An aspartate on one helix of the target, a HEAT repeat-containing protein from Myroides guanonis, does double duty: it pairs with a lysine of the starting nanobody and rests against one of its leucines. Around it lies a largely helical surface rich in isoleucine and threonine. Nothing here is measured in a lab: the structures are predicted, and each effect is judged from a computed assessment of the interface.

Target sequence: MLLRWAIGNTIYITITEDDVEQILHIIQDKENGMSRQMFVAALGKTTSGKAEDVLIKLLDDDEVVVQALEALCRMKSKKSIEKILTLINHPKALVKKEAQKVLKKLS

Starting nanobody: DVQLVESGGGVVQPGGSLRLSCVASGYDFSSYPHGWYRQAPGKEREKVAHIVDDDLTLYADSAKGRFTISRDESKNTVYLQMNSLRPEDTAAYYCRALDSYPGISYWGQGTLVTVSS

Numbering runs sequentially along each chain, not by an antibody scheme. The aspartate is target Asp19, and its binder partners are framework Lys47 and Leu58 in CDR2, the second binding loop. Every swap is made in the binder, and each variant is compared with the template, the best design so far.

## Variant 1

Problem: What happens when Tyr59Asn in CDR2 is combined with Tyr101Gln in CDR3?

Solution: Predicted affinity falls sharply, and the starting design remains the template. Binder Tyr101 lies against target Trp5, while Tyr59 only grazes target Asp18 and Asp19. The variant cannot be placed reliably on the target. Losing an aromatic contact may matter, but the swaps are not separated.

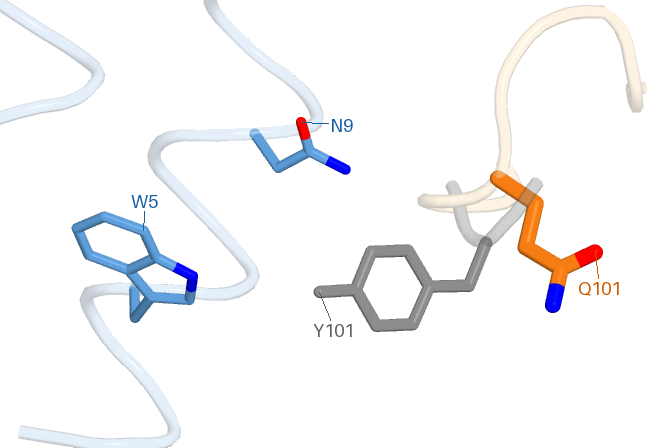
Tyr101Gln near target Trp5 and Asn9, with the old side chain gray, the new one orange and target residues blue. Dashes in these pictures mark polar contacts in a single prediction; the text counts only contacts that most of the models share.

## Variant 2

Problem: How does the binder respond to Tyr59Arg in CDR2 with Arg96Leu in CDR3?

Solution: The pair is expected to reduce affinity greatly and is dropped. In the template, Arg96 merely brushes target Ile13 and Thr14, and Tyr59 is similarly peripheral. An arginine near target aspartates might seem attractive, yet no dependable complex emerges. Such faint contacts do not explain the loss.

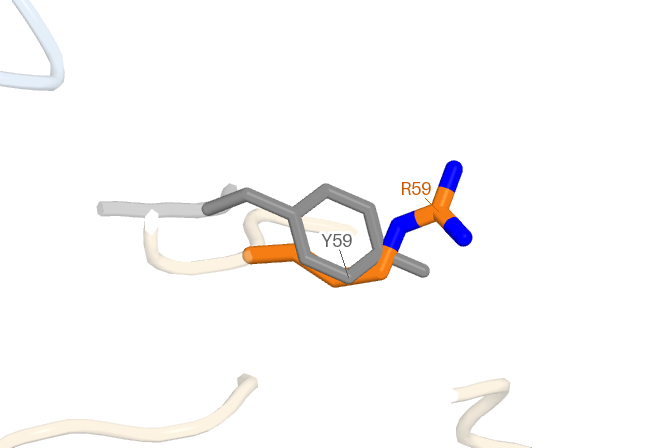
Tyr59Arg, with no target residue near enough to draw.

## Variant 3

Problem: What follows from Tyr59Leu in CDR2 plus Leu98Arg in CDR3?

Solution: Predicted binding is much reduced, so the template stands. Binder Leu98 sits against target Thr10 and Ile13, where a charged side chain would plausibly fit poorly, though the variant's own placement is uncertain. Every variant replacing Tyr59 has also fared badly, always with a second swap, so either change could be responsible.

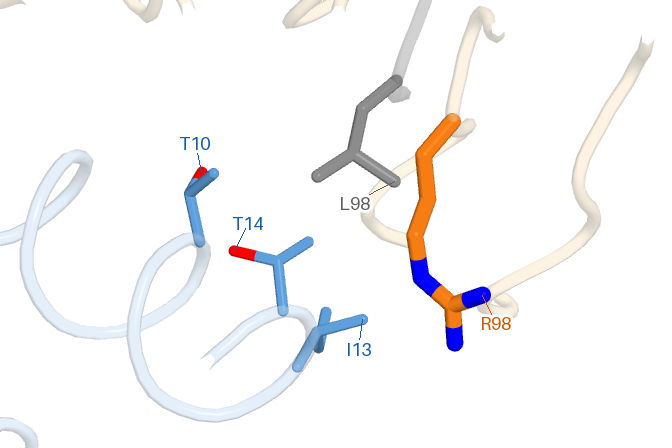
Leu98Arg beside target Thr10, Ile13 and Thr14.

## Variant 4

Problem: Asp55Glu lengthens an acidic side chain in CDR2. What does it do alongside Arg96Leu?

Solution: Predicted affinity falls steeply, and neither swap is kept. Binder Asp55 has no consistent target contact, and the variant finds no convincing position. Arg96Leu is shared with variant 2, which suggests, without proving, that the arginine helps hold CDR3 in shape.

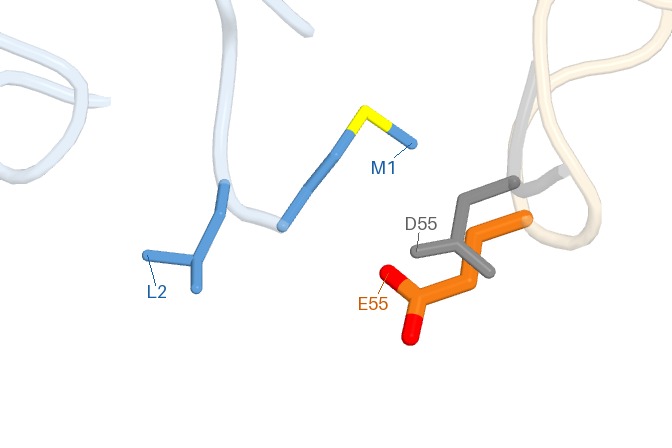
Asp55Glu with target Met1 and Leu2.

## Variant 5

Problem: What is the effect of Pro33Ile alone, in CDR1?

Solution: This swap is expected to reduce affinity severely, so proline stays. Binder Pro33 nestles against target Thr10, whereas the isoleucine variant has no trustworthy modelled fit. Proline is compact and restricts the backbone; a larger, branched residue may crowd the threonine or reshape the loop.

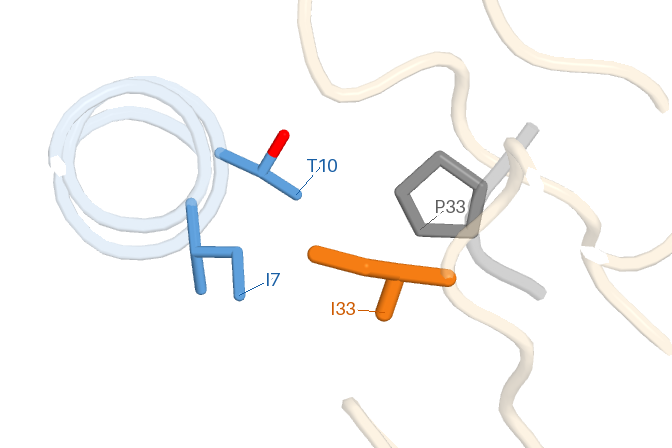
Pro33Ile next to target Ile7 and Thr10.

## Variant 6

Problem: Leu58Phe puts an aromatic ring into CDR2. How does the design fare?

Solution: Predicted affinity rises, and this variant becomes the template. Binder Leu58 touches target Ile11 and Asp19; phenylalanine keeps both and also reaches target Gln22 and Ile23. Meanwhile binder Val52 loses its packing with target Ile11, and binder Leu56 with target Ile11 and Ile26. The broad, nonpolar ring probably fills the space between the helices well enough to outweigh those losses.

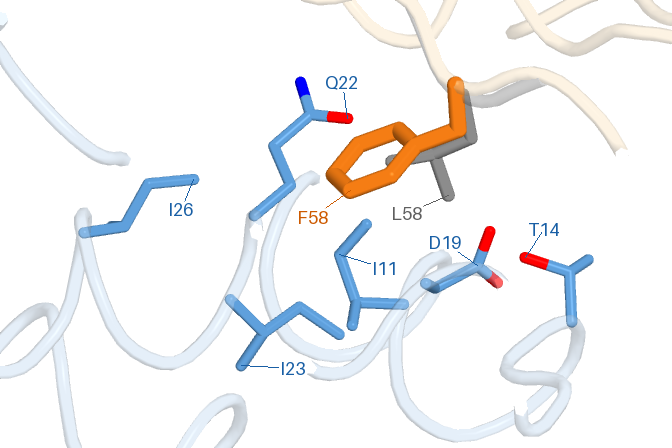
Leu58Phe among target Ile11, Asp19, Gln22 and Ile23.

## Variant 7

Problem: Ser31Thr adds a methyl group in CDR1, and Thr57Ser removes one in CDR2. What is the net effect?

Solution: Predicted binding is improved, and both swaps enter the template. Binder residue 31 has no lasting target contact in either form. Residue 57 hydrogen-bonds to target Gln22 through its backbone, which serine does too. Elsewhere, binder Val52 regains target Ile11 and binder Leu56 packs against target Phe39. A subtle settling of CDR2 may be the cause, but neither swap can be credited alone.

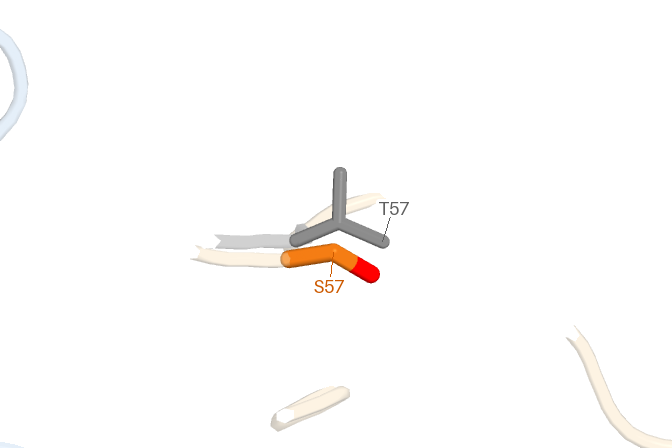
Thr57Ser, with no target residue within drawing range.

## Variant 8

Problem: What comes of Phe58Arg in CDR2 together with Ser100Tyr in CDR3?

Solution: A large fall in predicted affinity leaves the template as it is. Binder Phe58 covers the patch around target Ile11 and Ile23, while Ser100 touches target Thr10 and makes a backbone hydrogen bond to target Asn9. The new contacts cannot be modelled with confidence. Burying a charge among isoleucines, crowding the serine's position, or both could account for the result.

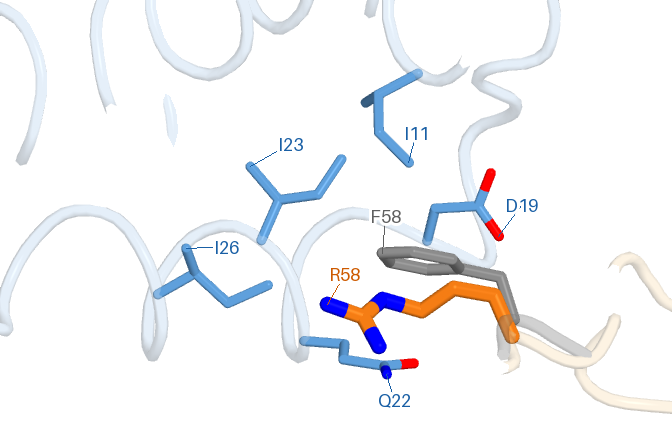
Phe58Arg overlaid on the template's pose, near target Ile11, Asp19, Gln22 and Ile23.

## Variant 9

Problem: How do Asp53Ser and Phe58Leu, both in CDR2, affect the design?

Solution: They are expected to reduce affinity and are set aside. Binder Ser53 still contacts target Ile7 but lacks the salt bridge that Asp53 makes to target Arg4 in this template. Leu58 retains target Ile11 and Asp19 while giving up Gln22 and Ile23. That reversal of variant 6 is a likely cause, though the lost charge pair may contribute.

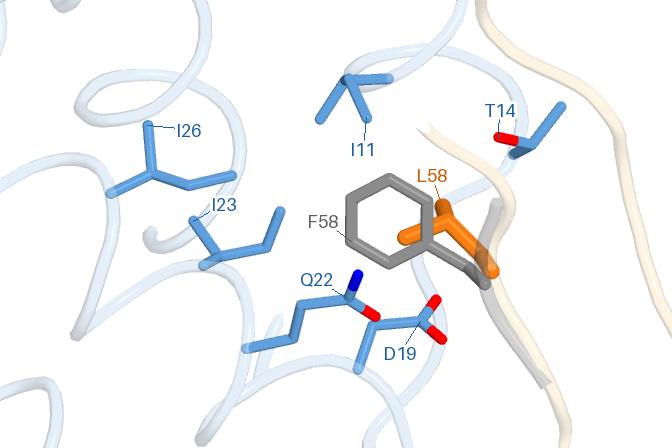
Phe58Leu facing target Ile11, Asp19, Gln22 and Ile23.

## Variant 10

Problem: What results from His50Gln and Ser57Thr in CDR2?

Solution: The pair is expected to enhance affinity and is carried forward. Binder His50 simply leans on target Thr14, whereas Gln50 hydrogen-bonds to it, a natural role for a flexible amide. Thr57 preserves the backbone bond to target Gln22. Binder Val52, Asp53 and Leu56 lose their packing with target Ile11, Ile7 and Phe39, respectively. The new hydrogen bond is a plausible source of the gain, although His50Gln is not tested alone.

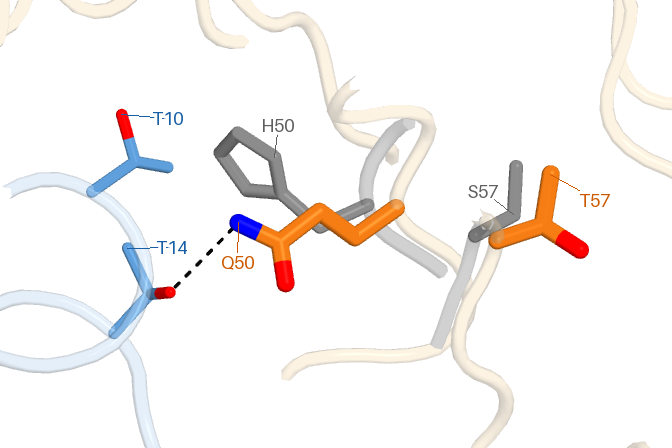
His50Gln and Ser57Thr with target Thr10 and Thr14.

## Variant 11

Problem: On this template, what do the CDR2 swaps Asp53Asn and Phe58Leu do?

Solution: Predicted binding is reduced, and the template is retained. Binder Asp53 now has no stable target partner, and Asn53 only skims target Ile7. Leu58 holds target Asp19 and Gln22 but loses Ile11 and Ile23. Binder Leu56 picks up target Ile26, apparently too little to replace the ring's hydrophobic contacts.

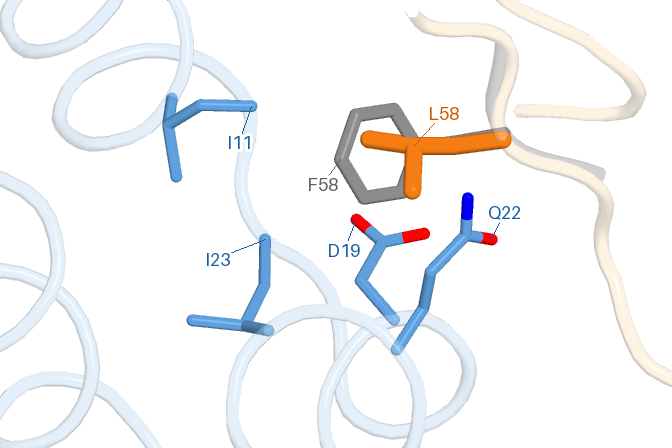
Phe58Leu alongside target Ile11, Asp19, Gln22 and Ile23.

## Variant 12

Problem: Asp53Asn and Asp55Gln remove two negative charges from CDR2. What happens?

Solution: Predicted binding is essentially unchanged, and the swaps are not adopted. Neither aspartate steadily engages the target; afterwards, binder Asn53 brushes target Ile7 and Gln55 remains free. These charges seem to matter little here.

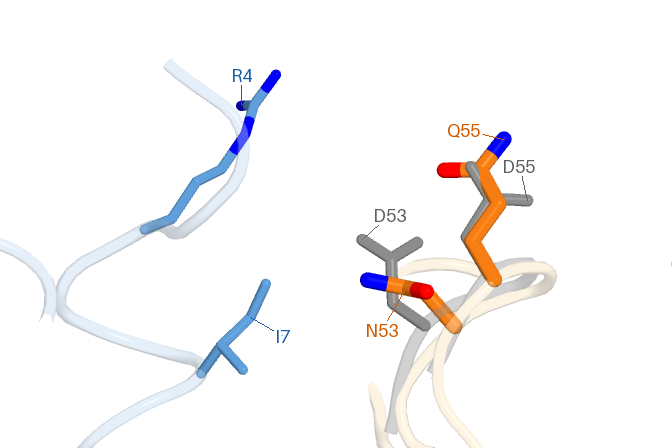
Asp53Asn and Asp55Gln with target Arg4 and Ile7.

## Variant 13

Problem: What if Asp53Asn is paired with Gly103Glu in CDR3?

Solution: Predicted affinity stays about level, so the template holds. Binder Asn53 again grazes target Ile7, and Glu103 packs against target Ile13, which glycine scarcely reaches. Binder Ser100 shifts its packing from target Thr10 to Asn9. The contacts change without an evident net benefit.

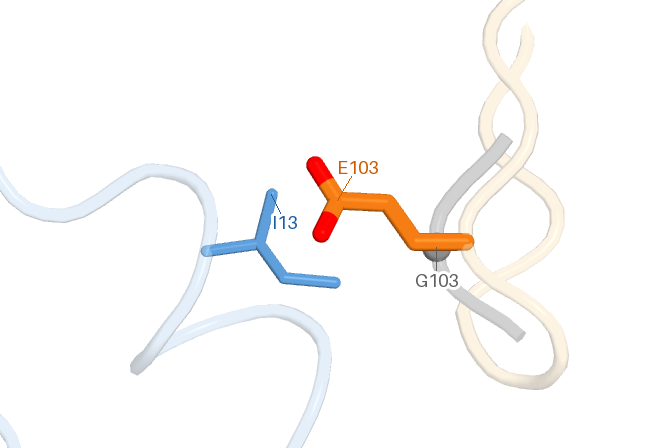
Gly103Glu beside target Ile13.

## Variant 14

Problem: What does Asp53Asn in CDR2 do by itself?

Solution: It leaves predicted binding about the same and is not kept. The amide's glancing contact with target Ile7 appears to add nothing over an unengaged aspartate. This points to Phe58Leu as the source of the loss in variant 11.

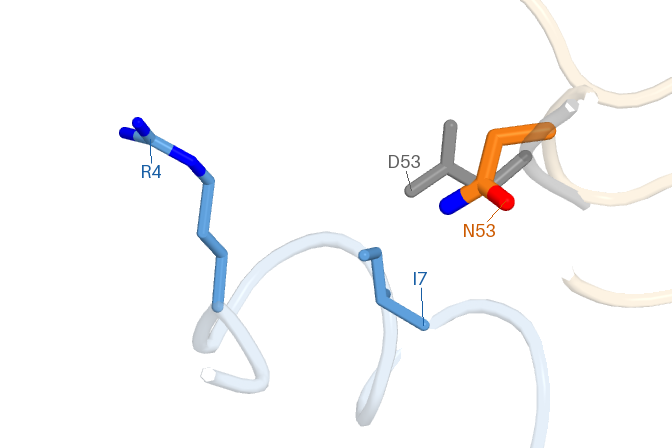
Asp53Asn near target Arg4 and Ile7.

## Variant 15

Problem: How does Gly103Glu in CDR3 behave alone?

Solution: No real change in affinity is expected, and the template keeps glycine. Binder Glu103 again rests on target Ile13, and Ser100 adds packing with target Asn9. Extra contact need not help: the cost of placing a charged, flexible chain beside isoleucine may cancel the gain.

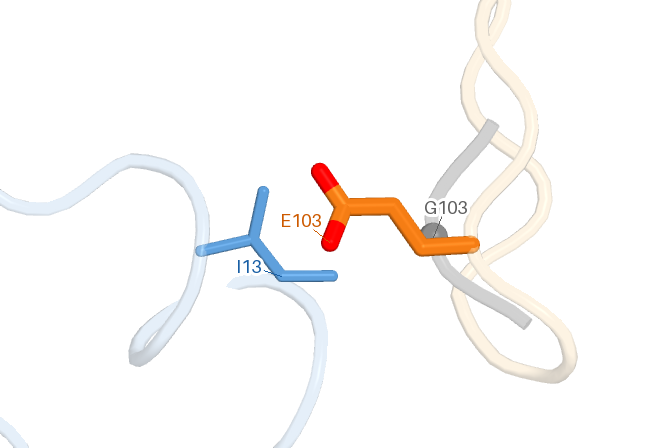
Gly103Glu and target Ile13.

## Variant 16

Problem: What is the effect of Asp53Ser alone, a smaller side chain in CDR2?

Solution: Predicted affinity holds roughly steady, and the template is unchanged. Serine makes only a faint contact with target Ile7, where aspartate has no steady one. This supports blaming Phe58Leu in variant 9, with the caution that binder Asp53 forms a salt bridge in that earlier template.

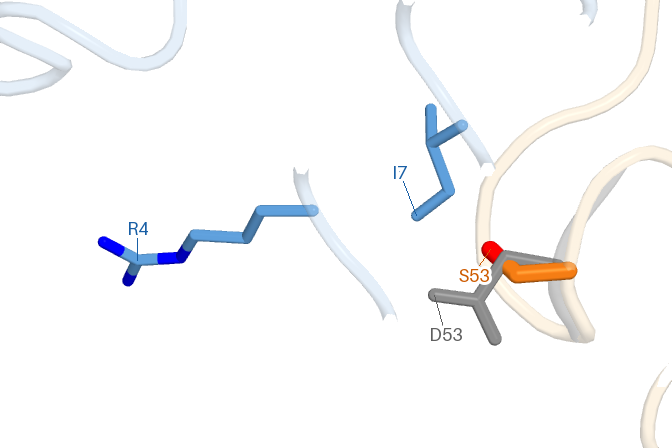
Asp53Ser with target Arg4 and Ile7.

## Variant 17

Problem: What follows when CDR2 takes both Leu56Pro and Phe58Tyr?

Solution: Predicted binding is greatly reduced, and both swaps are discarded. In the template, Leu56 lightly touches target Ile7, Gln22 and Ile26, while Phe58 packs against target Ile11, Asp19, Gln22 and Ile23. The variant yields no reliable arrangement. Proline could distort the backbone beside binder Thr57's hydrogen bond, or tyrosine's hydroxyl could be buried without a partner; the two cannot be told apart.

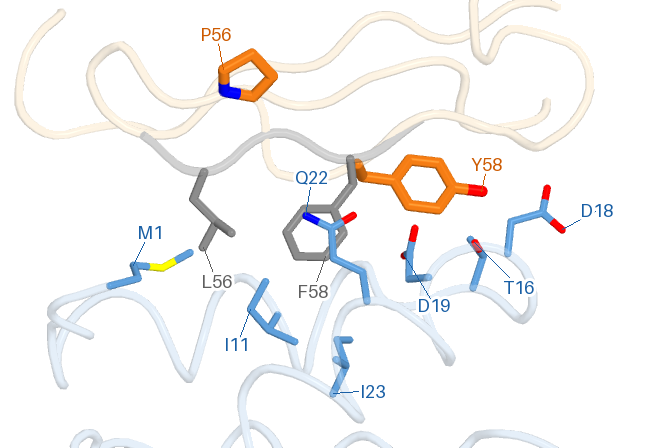
Phe58Tyr and Leu56Pro overlaid on the template's pose, with target residues including Ile11, Asp19, Gln22 and Ile23.

## What the target wants

The best design is variant 10, which carries Ser31Thr, His50Gln and Leu58Phe, with Thr57 restored. Its modelled interface is confident, and its predicted binding is much improved over the start.

Final sequence: DVQLVESGGGVVQPGGSLRLSCVASGYDFSTYPHGWYRQAPGKEREKVAQIVDDDLTFYADSAKGRFTISRDESKNTVYLQMNSLRPEDTAAYYCRALDSYPGISYWGQGTLVTVSS

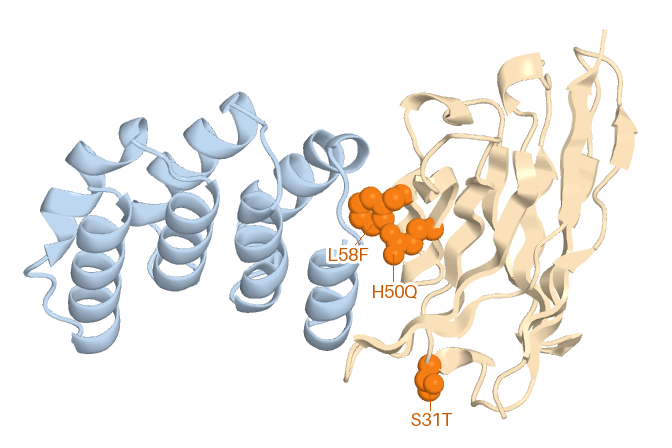
The whole final complex, with the target pale blue, the binder pale orange and side chains that differ from the start as orange spheres.

Most clearly, the predictions favor phenylalanine at binder position 58, a nonpolar ring spanning target Ile11, Asp19, Gln22 and Ile23. They also favor compact Pro33 against target Thr10 and, less certainly, a hydrogen-bonding glutamine at position 50 facing target Thr14.

Other contacts persist without being tested singly. The binder's nonpolar Val52 and Leu98 cover target Ile7, Thr10 and Ile13, and its positive Lys47 pairs with target Asp19 and bonds to the backbone of target Thr14. Binder Thr57, Asp61 and Ser100 make backbone hydrogen bonds to target Gln22, Asp18 and Asn9, respectively.

Binder positions 53 and 103 tolerate the polar swaps tried on the final template, as does 55 with glutamine, but offer no predicted gain. The predictions argue against leucine at 58 and isoleucine at 33. On the weaker evidence of paired swaps, they also discourage arginine at 58 or 98, tyrosine at 58 or 100, proline at 56, and replacing binder Tyr59, Arg96 or Tyr101.